Interviewer: The target is an HPt domain-containing protein from Rhodobacterales, with this sequence: MEVPMLDRRQIERLRSDLGHAELKKIANLFAAEARETLATLSTERDPDHRDMHLHGLCGSARTLGLSSLAAACQRGESAAELGRRVEQSLAAFAALTRVR

The starting design is an 81-residue minibinder: DLFKKVKNSELIDYLIELLENAIKKGQPRAARVILDFLKGELAGYNSDVSSIKEYFEKNSDLSDDEIEAIAARLLKVIEKN

Predicted complex (target, then binder):
């Protein structure tokens, strides 16, 4: 059974408890942080430091409701694969959370 | 320093700002969600109470007592994981 790209219940909880504008800013800041983390992962040689970066990304992704990205981080996918998933997940997140 | 990598995150800075506001406004549900998010940001890092307190002292206007309570709570959550 495939992991959904987004945990919609978690995202709605975040929106309800924090507000739309705040959640949007969190997502934008997460995107910048995730891209920086992935750039670091591509050159990091210390396995403990790599593990710390992956766990941080996984934790933040899970809390933001990016379920597929969190699972990919937990599996230890490559920085290239995680980069693609970050972009896909954030695009889906933005579409889900548009004000209409 | 471990917190240097985490503390230089604009996301963590914003989450701390939101946490301060939620505490000042008495919004326990918002505060809980923000603390859960900070737990996610700190996952996998080896942090201690003094590192967390130093971060909040430099990056917030919370009182020493509030910072101590938050640091103890975050460490308890991290240790449980």
């Amino acid at each position: 059974m495939e992991v959904p790209m987004l945990d919609r219940r978690q995202i709605e909880r975040l929106r309800s408890d924090l507000g739309h504008a705040e959640l949007k800013k969190i997502a934008n800041l997460f995107a910048a942080e995730a891209r920086e983390t992935l750039a670091t992962l591509s050159t990091e040689r210390d396995p403990d430091h790599r593990d710390m970066h992956l766990h941080g990304l996984c934790g933040s992704a899970r809390t933001l409701g990016l379920s597929s990205l969190a699972a990919a981080c937990q599996r230890g996918e490559s920085a290239a694969e995680l980069g693609r998933r970050v972009e896909q997940s954030l695009a889906a997140f933005a579409a889900l959370t548009r004000v209409r | 320093d471990l917190f240097k990598k985490v503390k230089n995150s604009e996301l963590i800075d914003y989450l701390i700002e939101l946490l301060e506001n939620a505490i000042k406004k008495g919004q326990p549900r918002a505060a809980r969600v923000i603390l859960d998010f900070l737990k996610g940001e700190l996952a996998g890092y080896n942090s201690d109470v003094s590192s967390i307190k130093e971060y909040f002292e430099k990056n917030s206007d919370l009182s020493d007592d509030e910072i101590e309570a938050i640091a103890a709570r975050l460490l308890k959550v991290i240790e449980k994981n």

What does the site look like?

Designer: It is helical. The target's L18, I26, L29, F30 and L64 form a hydrophobic patch, bordered by its acidic D17, E22 and E33 and its small G59 and S60. The binder covers it mainly with helices 2 and 3. Every structure and outcome here is computed, and none is measured.

Interviewer: Each mutant is compared with the best design so far, the reference. What do K5N, Y14K and G40S do together?

Designer: They make a far poorer predicted binder. In the reference, Y14 on helix 2 lies against the target's K25, I26 and L29, while the binder's K5 and G40 only graze the surface. Losing that ring may be costly, but the mutant has no reliable pose to confirm it.

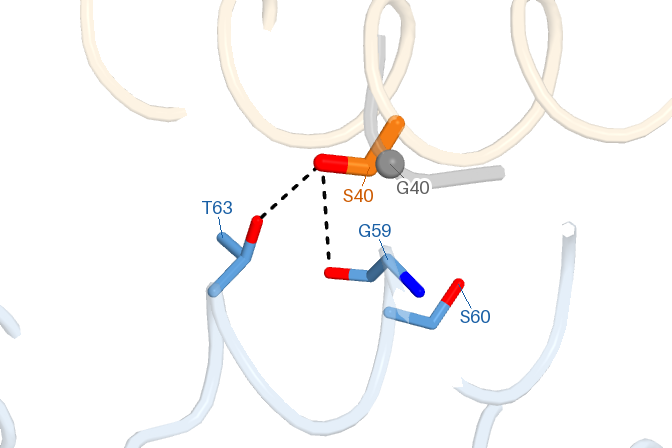
G40S near the target's G59, S60 and T63, with the old side chain gray, the new one orange and target residues blue. These views use one predicted model apiece and draw its polar contacts as dashes; the text counts only contacts that most of the models share.

Interviewer: What about A30S with I34L?

Designer: The pair underperforms badly in silico. On helix 3, A30 skims the target's D17 and L18, and I34 rests on that same leucine. Serine may be too polar there, though the mutant's placement is uncertain and neither mutation is isolated.

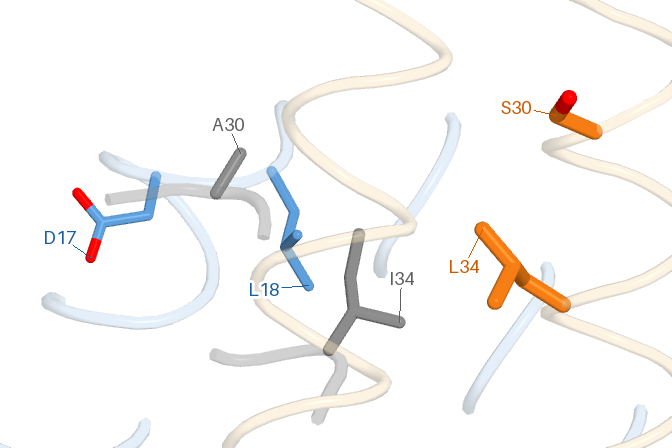
I34L and A30S, laid onto the reference pose, beside the target's D17 and L18.

Interviewer: And L11K, V33Y and E41K?

Designer: They are computed to be highly unfavorable, with no dependable pose. L11 on helix 2 normally nestles among the target's I26, L29, F30 and E33, a largely greasy spot that probably resists lysine. Also at risk are V33's contacts with the target's D17 and L18, and E41's hydrogen bond to the target's S60.

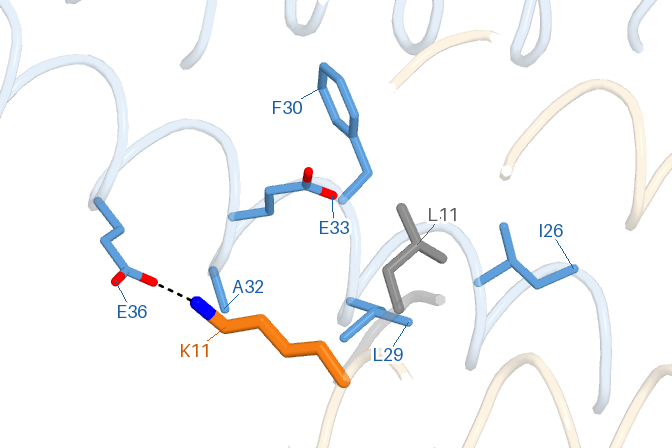
L11K among the target's I26, L29, F30 and E33.

Interviewer: How do L18D and E41L fare?

Designer: They are predicted to diminish binding sharply. The binder's L18, on helix 2, leans on the target's E22 and I26, so aspartate would put one acid beside another. Leucine at 41 cannot hydrogen-bond to the target's S60. Without a trustworthy pose, both explanations are inferences.

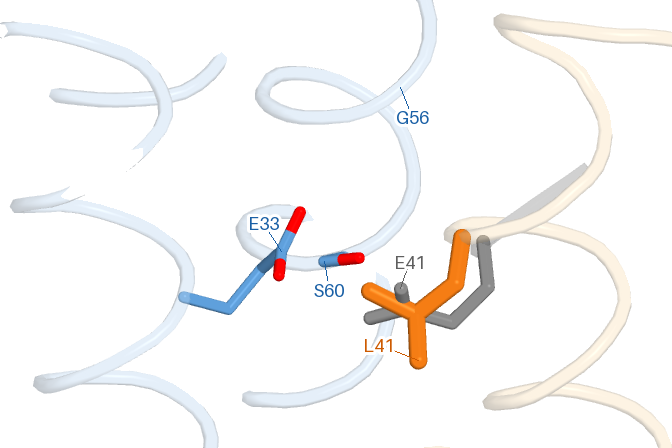
E41L near the target's E33, G56 and S60.

Interviewer: Suppose I34L is paired with G40S.

Designer: That mutant outperforms the start in silico and becomes the reference. L34 still meets the target's L18, while S40 on helix 3 settles against the target's G59 and S60, which glycine hardly reaches. The binder's R29 also fits closer to the target's D17. Filling the gap at 40 plausibly helps, and the earlier losses involving these mutations now seem due to their companions.

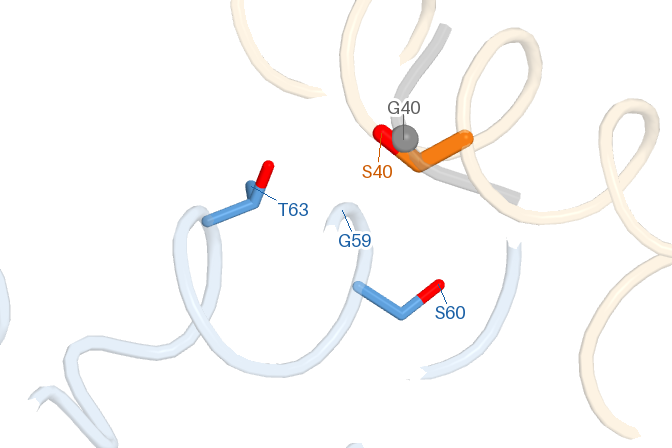
G40S facing the target's G59, S60 and T63.

Interviewer: From there, what about L11Y, S40A and E41A?

Designer: Together they are predicted to boost binding, and all three carry forward. Y11 keeps leucine's contacts with the target's L29 and F30, and trades the target's I26 for its E33. A40 still sits on the target's G59. A41 gives up the hydrogen bond to the target's S60 but removes a negative charge near its E33. That relief may matter, though no mutation can take sole credit.

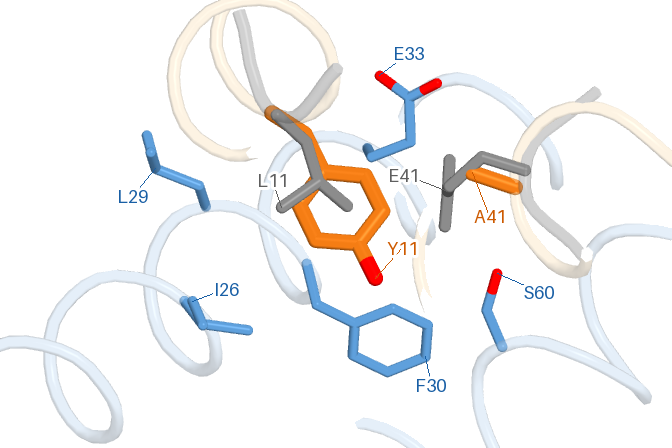
L11Y and E41A with the target's I26, L29, F30, E33 and S60.

Interviewer: What happens with L18K and G44P?

Designer: The mutant is a poorer predicted binder. K18 gains a salt bridge to the target's E22 but loses touch with its I26, and P44, in a loop, presses on the target's M52, H55 and G56. Lost hydrophobic contact or a stiffened loop may outweigh those gains.

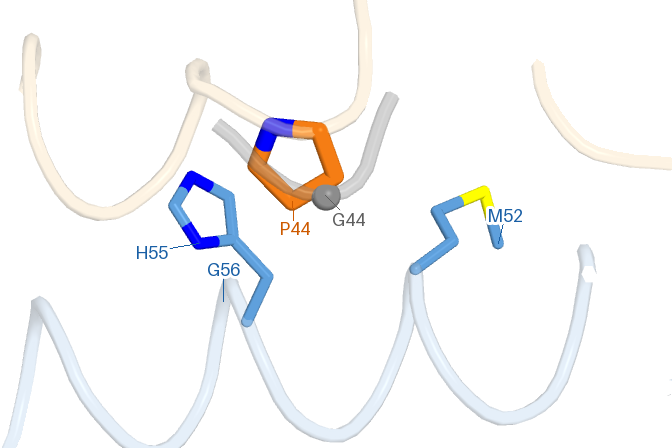
G44P beside the target's M52, H55 and G56.

Interviewer: And L74V alone?

Designer: It is computed to be about neutral, so the reference stands. Position 74 is on helix 5, where neither side chain makes lasting contact with the target.

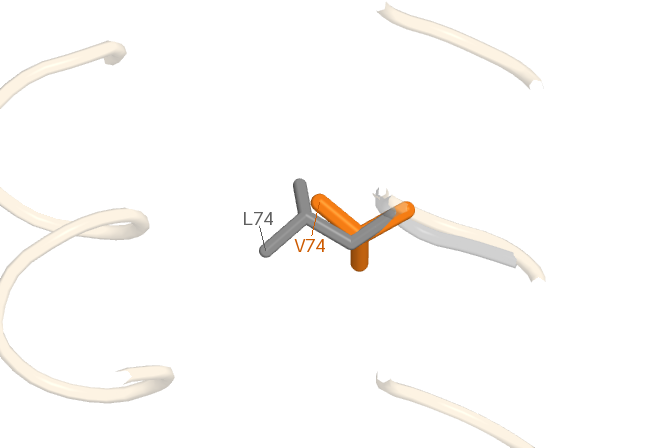
L74V, with no target residue close enough to draw.

Interviewer: What does F37L do?

Designer: Predicted binding is essentially unchanged, and F37 stays. From helix 3, its ring reaches the target's L14, I26, T63 and L64, whereas leucine reaches only the latter two. New contacts may compensate: V33 shifts from the target's D17 to its L14, and A40 meets the target's S60.

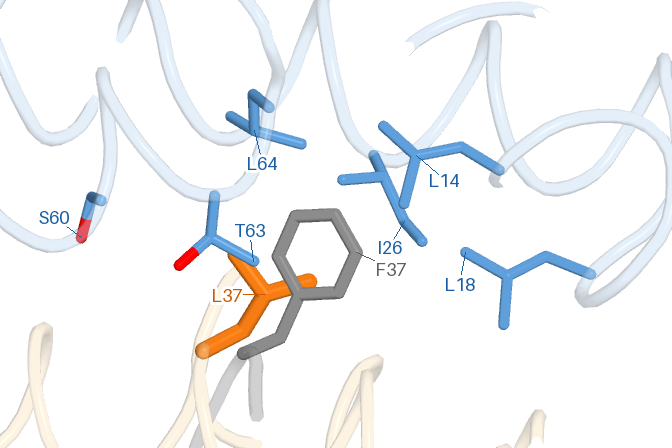
F37L among the target's L14, I26, T63 and L64.

Interviewer: How about Y11I?

Designer: It underperforms severely in silico. Tyrosine covers the target's L29, F30 and E33, and with isoleucine no convincing complex emerges. Since leucine can occupy this position, shape is the likely problem: isoleucine branches right beside the backbone.

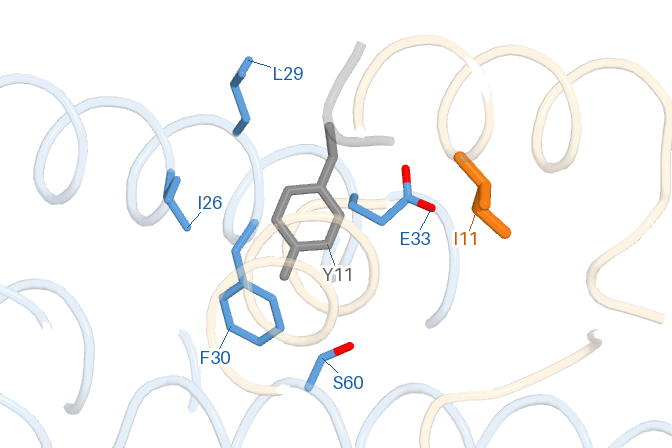
Y11I, laid onto the reference pose, near the target's L29, F30 and E33.

Interviewer: And going back with Y11L, alongside G44A?

Designer: That is computed to be unfavorable. L11 holds the target's L29 and E33 but loses its F30, and A44 only brushes the target's M52 and G56. The binder's F37 also swaps the target's L14 for its S60. Tyrosine may fill the site better, or the loop may prefer glycine.

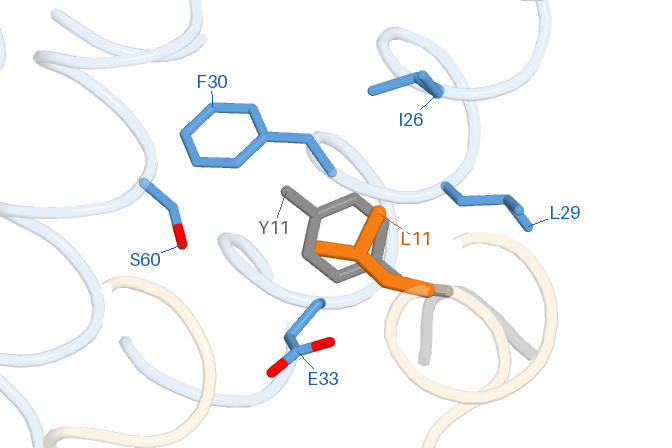
Y11L beside the target's L29, F30 and E33.

Interviewer: What comes of F37V with A40V?

Designer: A much poorer predicted binder, which cannot be placed with confidence. Valine is probably too short to span the target's L14, I26, T63 and L64 as F37 does, and may be too bulky where A40 meets the target's G59.

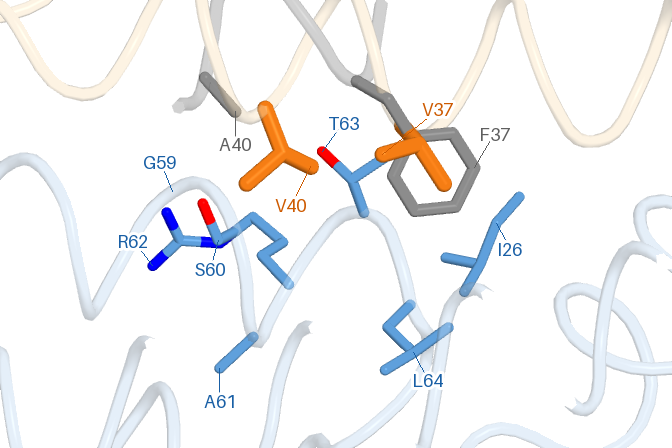
F37V and A40V, laid onto the reference pose, near the target's I26, G59, S60, T63 and L64.

Interviewer: What about K53L?

Designer: It is predicted to boost binding greatly, and this mutant becomes the reference. K53 on helix 4 only grazes the target's H55, and leucine has no persistent target contact. A40 gains contact with the target's S60, but that hardly explains so large a change. Leucine may steady the binder's own fold.

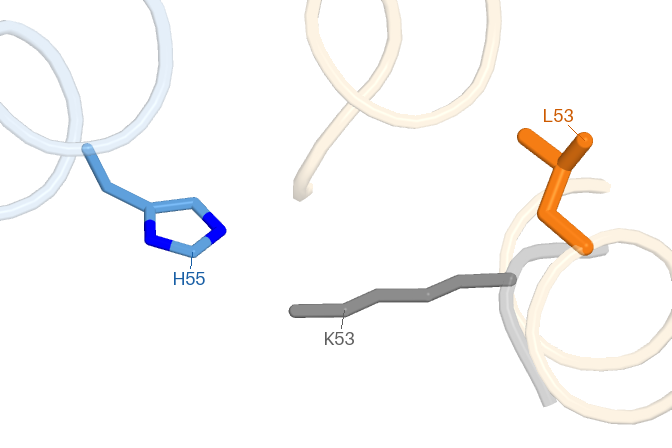
K53L with the target's H55.

Interviewer: How do Y11F, R29N and A41S compare with that?

Designer: They underperform in silico. F11 keeps tyrosine's contacts and adds the target's S60, to which S41 hydrogen-bonds, while A40 loses touch with it. On helix 3, N29 forfeits arginine's salt bridge to the target's D17, a plausible cost that is not isolated here.

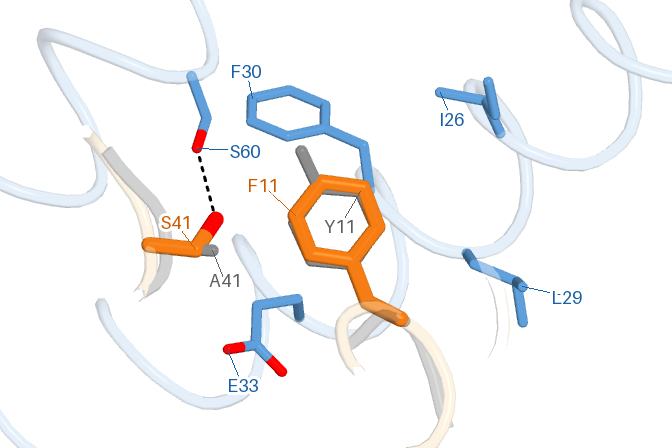
Y11F and A41S near the target's L29, F30, E33 and S60.

Interviewer: And L2E, L18R and F37W?

Designer: The combination is computed to be strongly unfavorable. W37 extends phenylalanine's reach to the target's L18 and L23. However, E2 on helix 1 loses leucine's hold on the target's M52 and H53, and R18 trades contact with the target's I26 for a salt bridge to its E22. The new contacts apparently cannot repay the two lost leucines, or tryptophan may itself crowd the pocket.

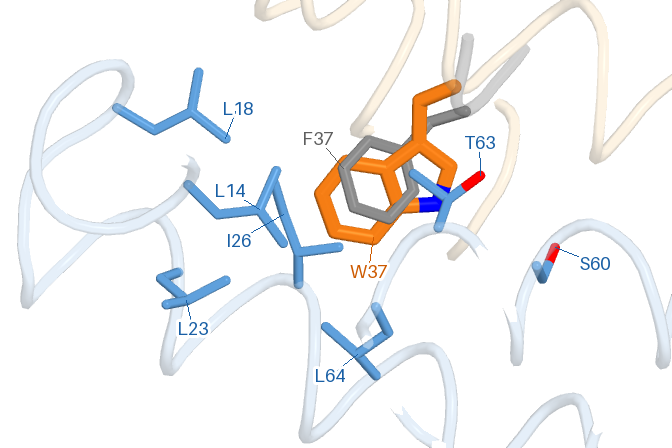
F37W among the target's L14, L18, L23, I26, T63 and L64.

Interviewer: What if F37L is combined with G44P?

Designer: That is predicted to diminish binding steeply. L37 again retains only the target's T63 and L64. P44 moves onto the target's M52, which the binder's L2 no longer holds. As F37L alone is neutral in an earlier reference, suspicion falls on proline or on the pairing.

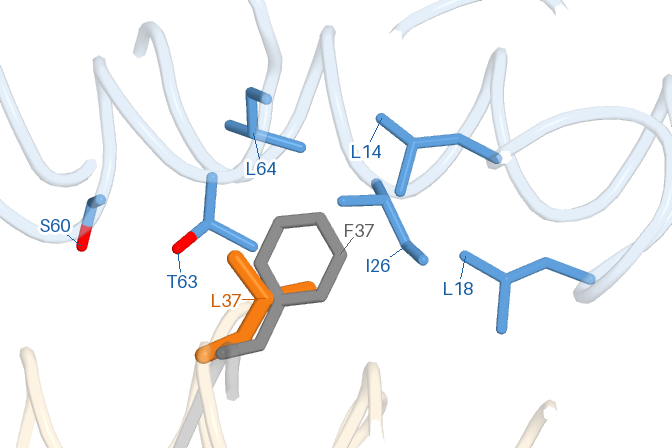
F37L facing the target's L14, I26, T63 and L64.

Interviewer: And L15V with F37E?

Designer: This is a far poorer predicted binder. V15 on helix 2 keeps leucine's contact with the target's I26. E37 hydrogen-bonds to the target's S60 and T63 but abandons its L14, I26 and L64. Elsewhere, L2 loses the target's M52, and V33 the target's L18. A charge in that hydrophobic pocket is the likelier cause.

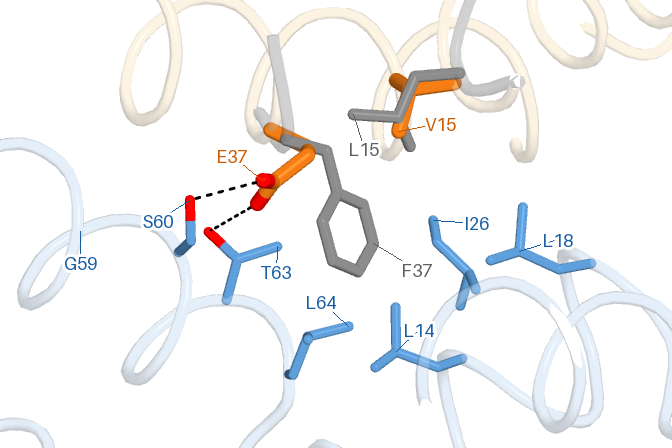
F37E and L15V with the target's L14, I26, S60, T63 and L64.

Interviewer: Which design is best overall?

Designer: The one carrying L11Y, I34L, G40A, E41A and K53L. It is a far better predicted binder than the start, with a confidently modelled interface. Its sequence is: DLFKKVKNSEYIDYLIELLENAIKKGQPRAARVLLDFLKAALAGYNSDVSSILEYFEKNSDLSDDEIEAIAARLLKVIEKN

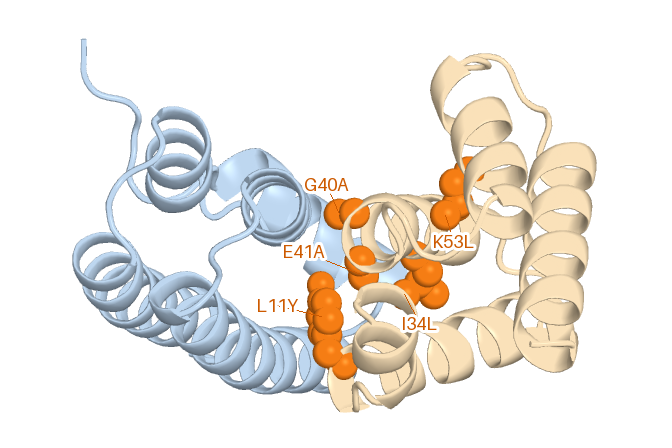
The final complex, with the target pale blue, the binder pale orange and side chains that differ from the start as orange spheres.

Interviewer: So what does this target want from a binder?

Designer: The predictions favor a hydrophobic face across helices 2 and 3. Tyrosine at 11 covers the target's L29 and F30, and phenylalanine at 37 fills the pocket by its T63 and L64, with leucine tolerated as a lone mutation. The binder's Y14, L15 and L18 surround the target's I26, while V33 and L34 cover the target's L18.

They also favor small residues at 40 and 41, opposite the target's G59 and S60, with glycine at 44 and leucine at 53. At the edges, the binder's L2 meets the target's M52 and H53, its S9 hydrogen-bonds to the target's E33, and its R29 pairs with the target's D17.

They disfavor isoleucine at 11 and, judging from combined mutations, proline at 44, valines at 37 and 40, and charges replacing hydrophobic contacts, even where a salt bridge forms.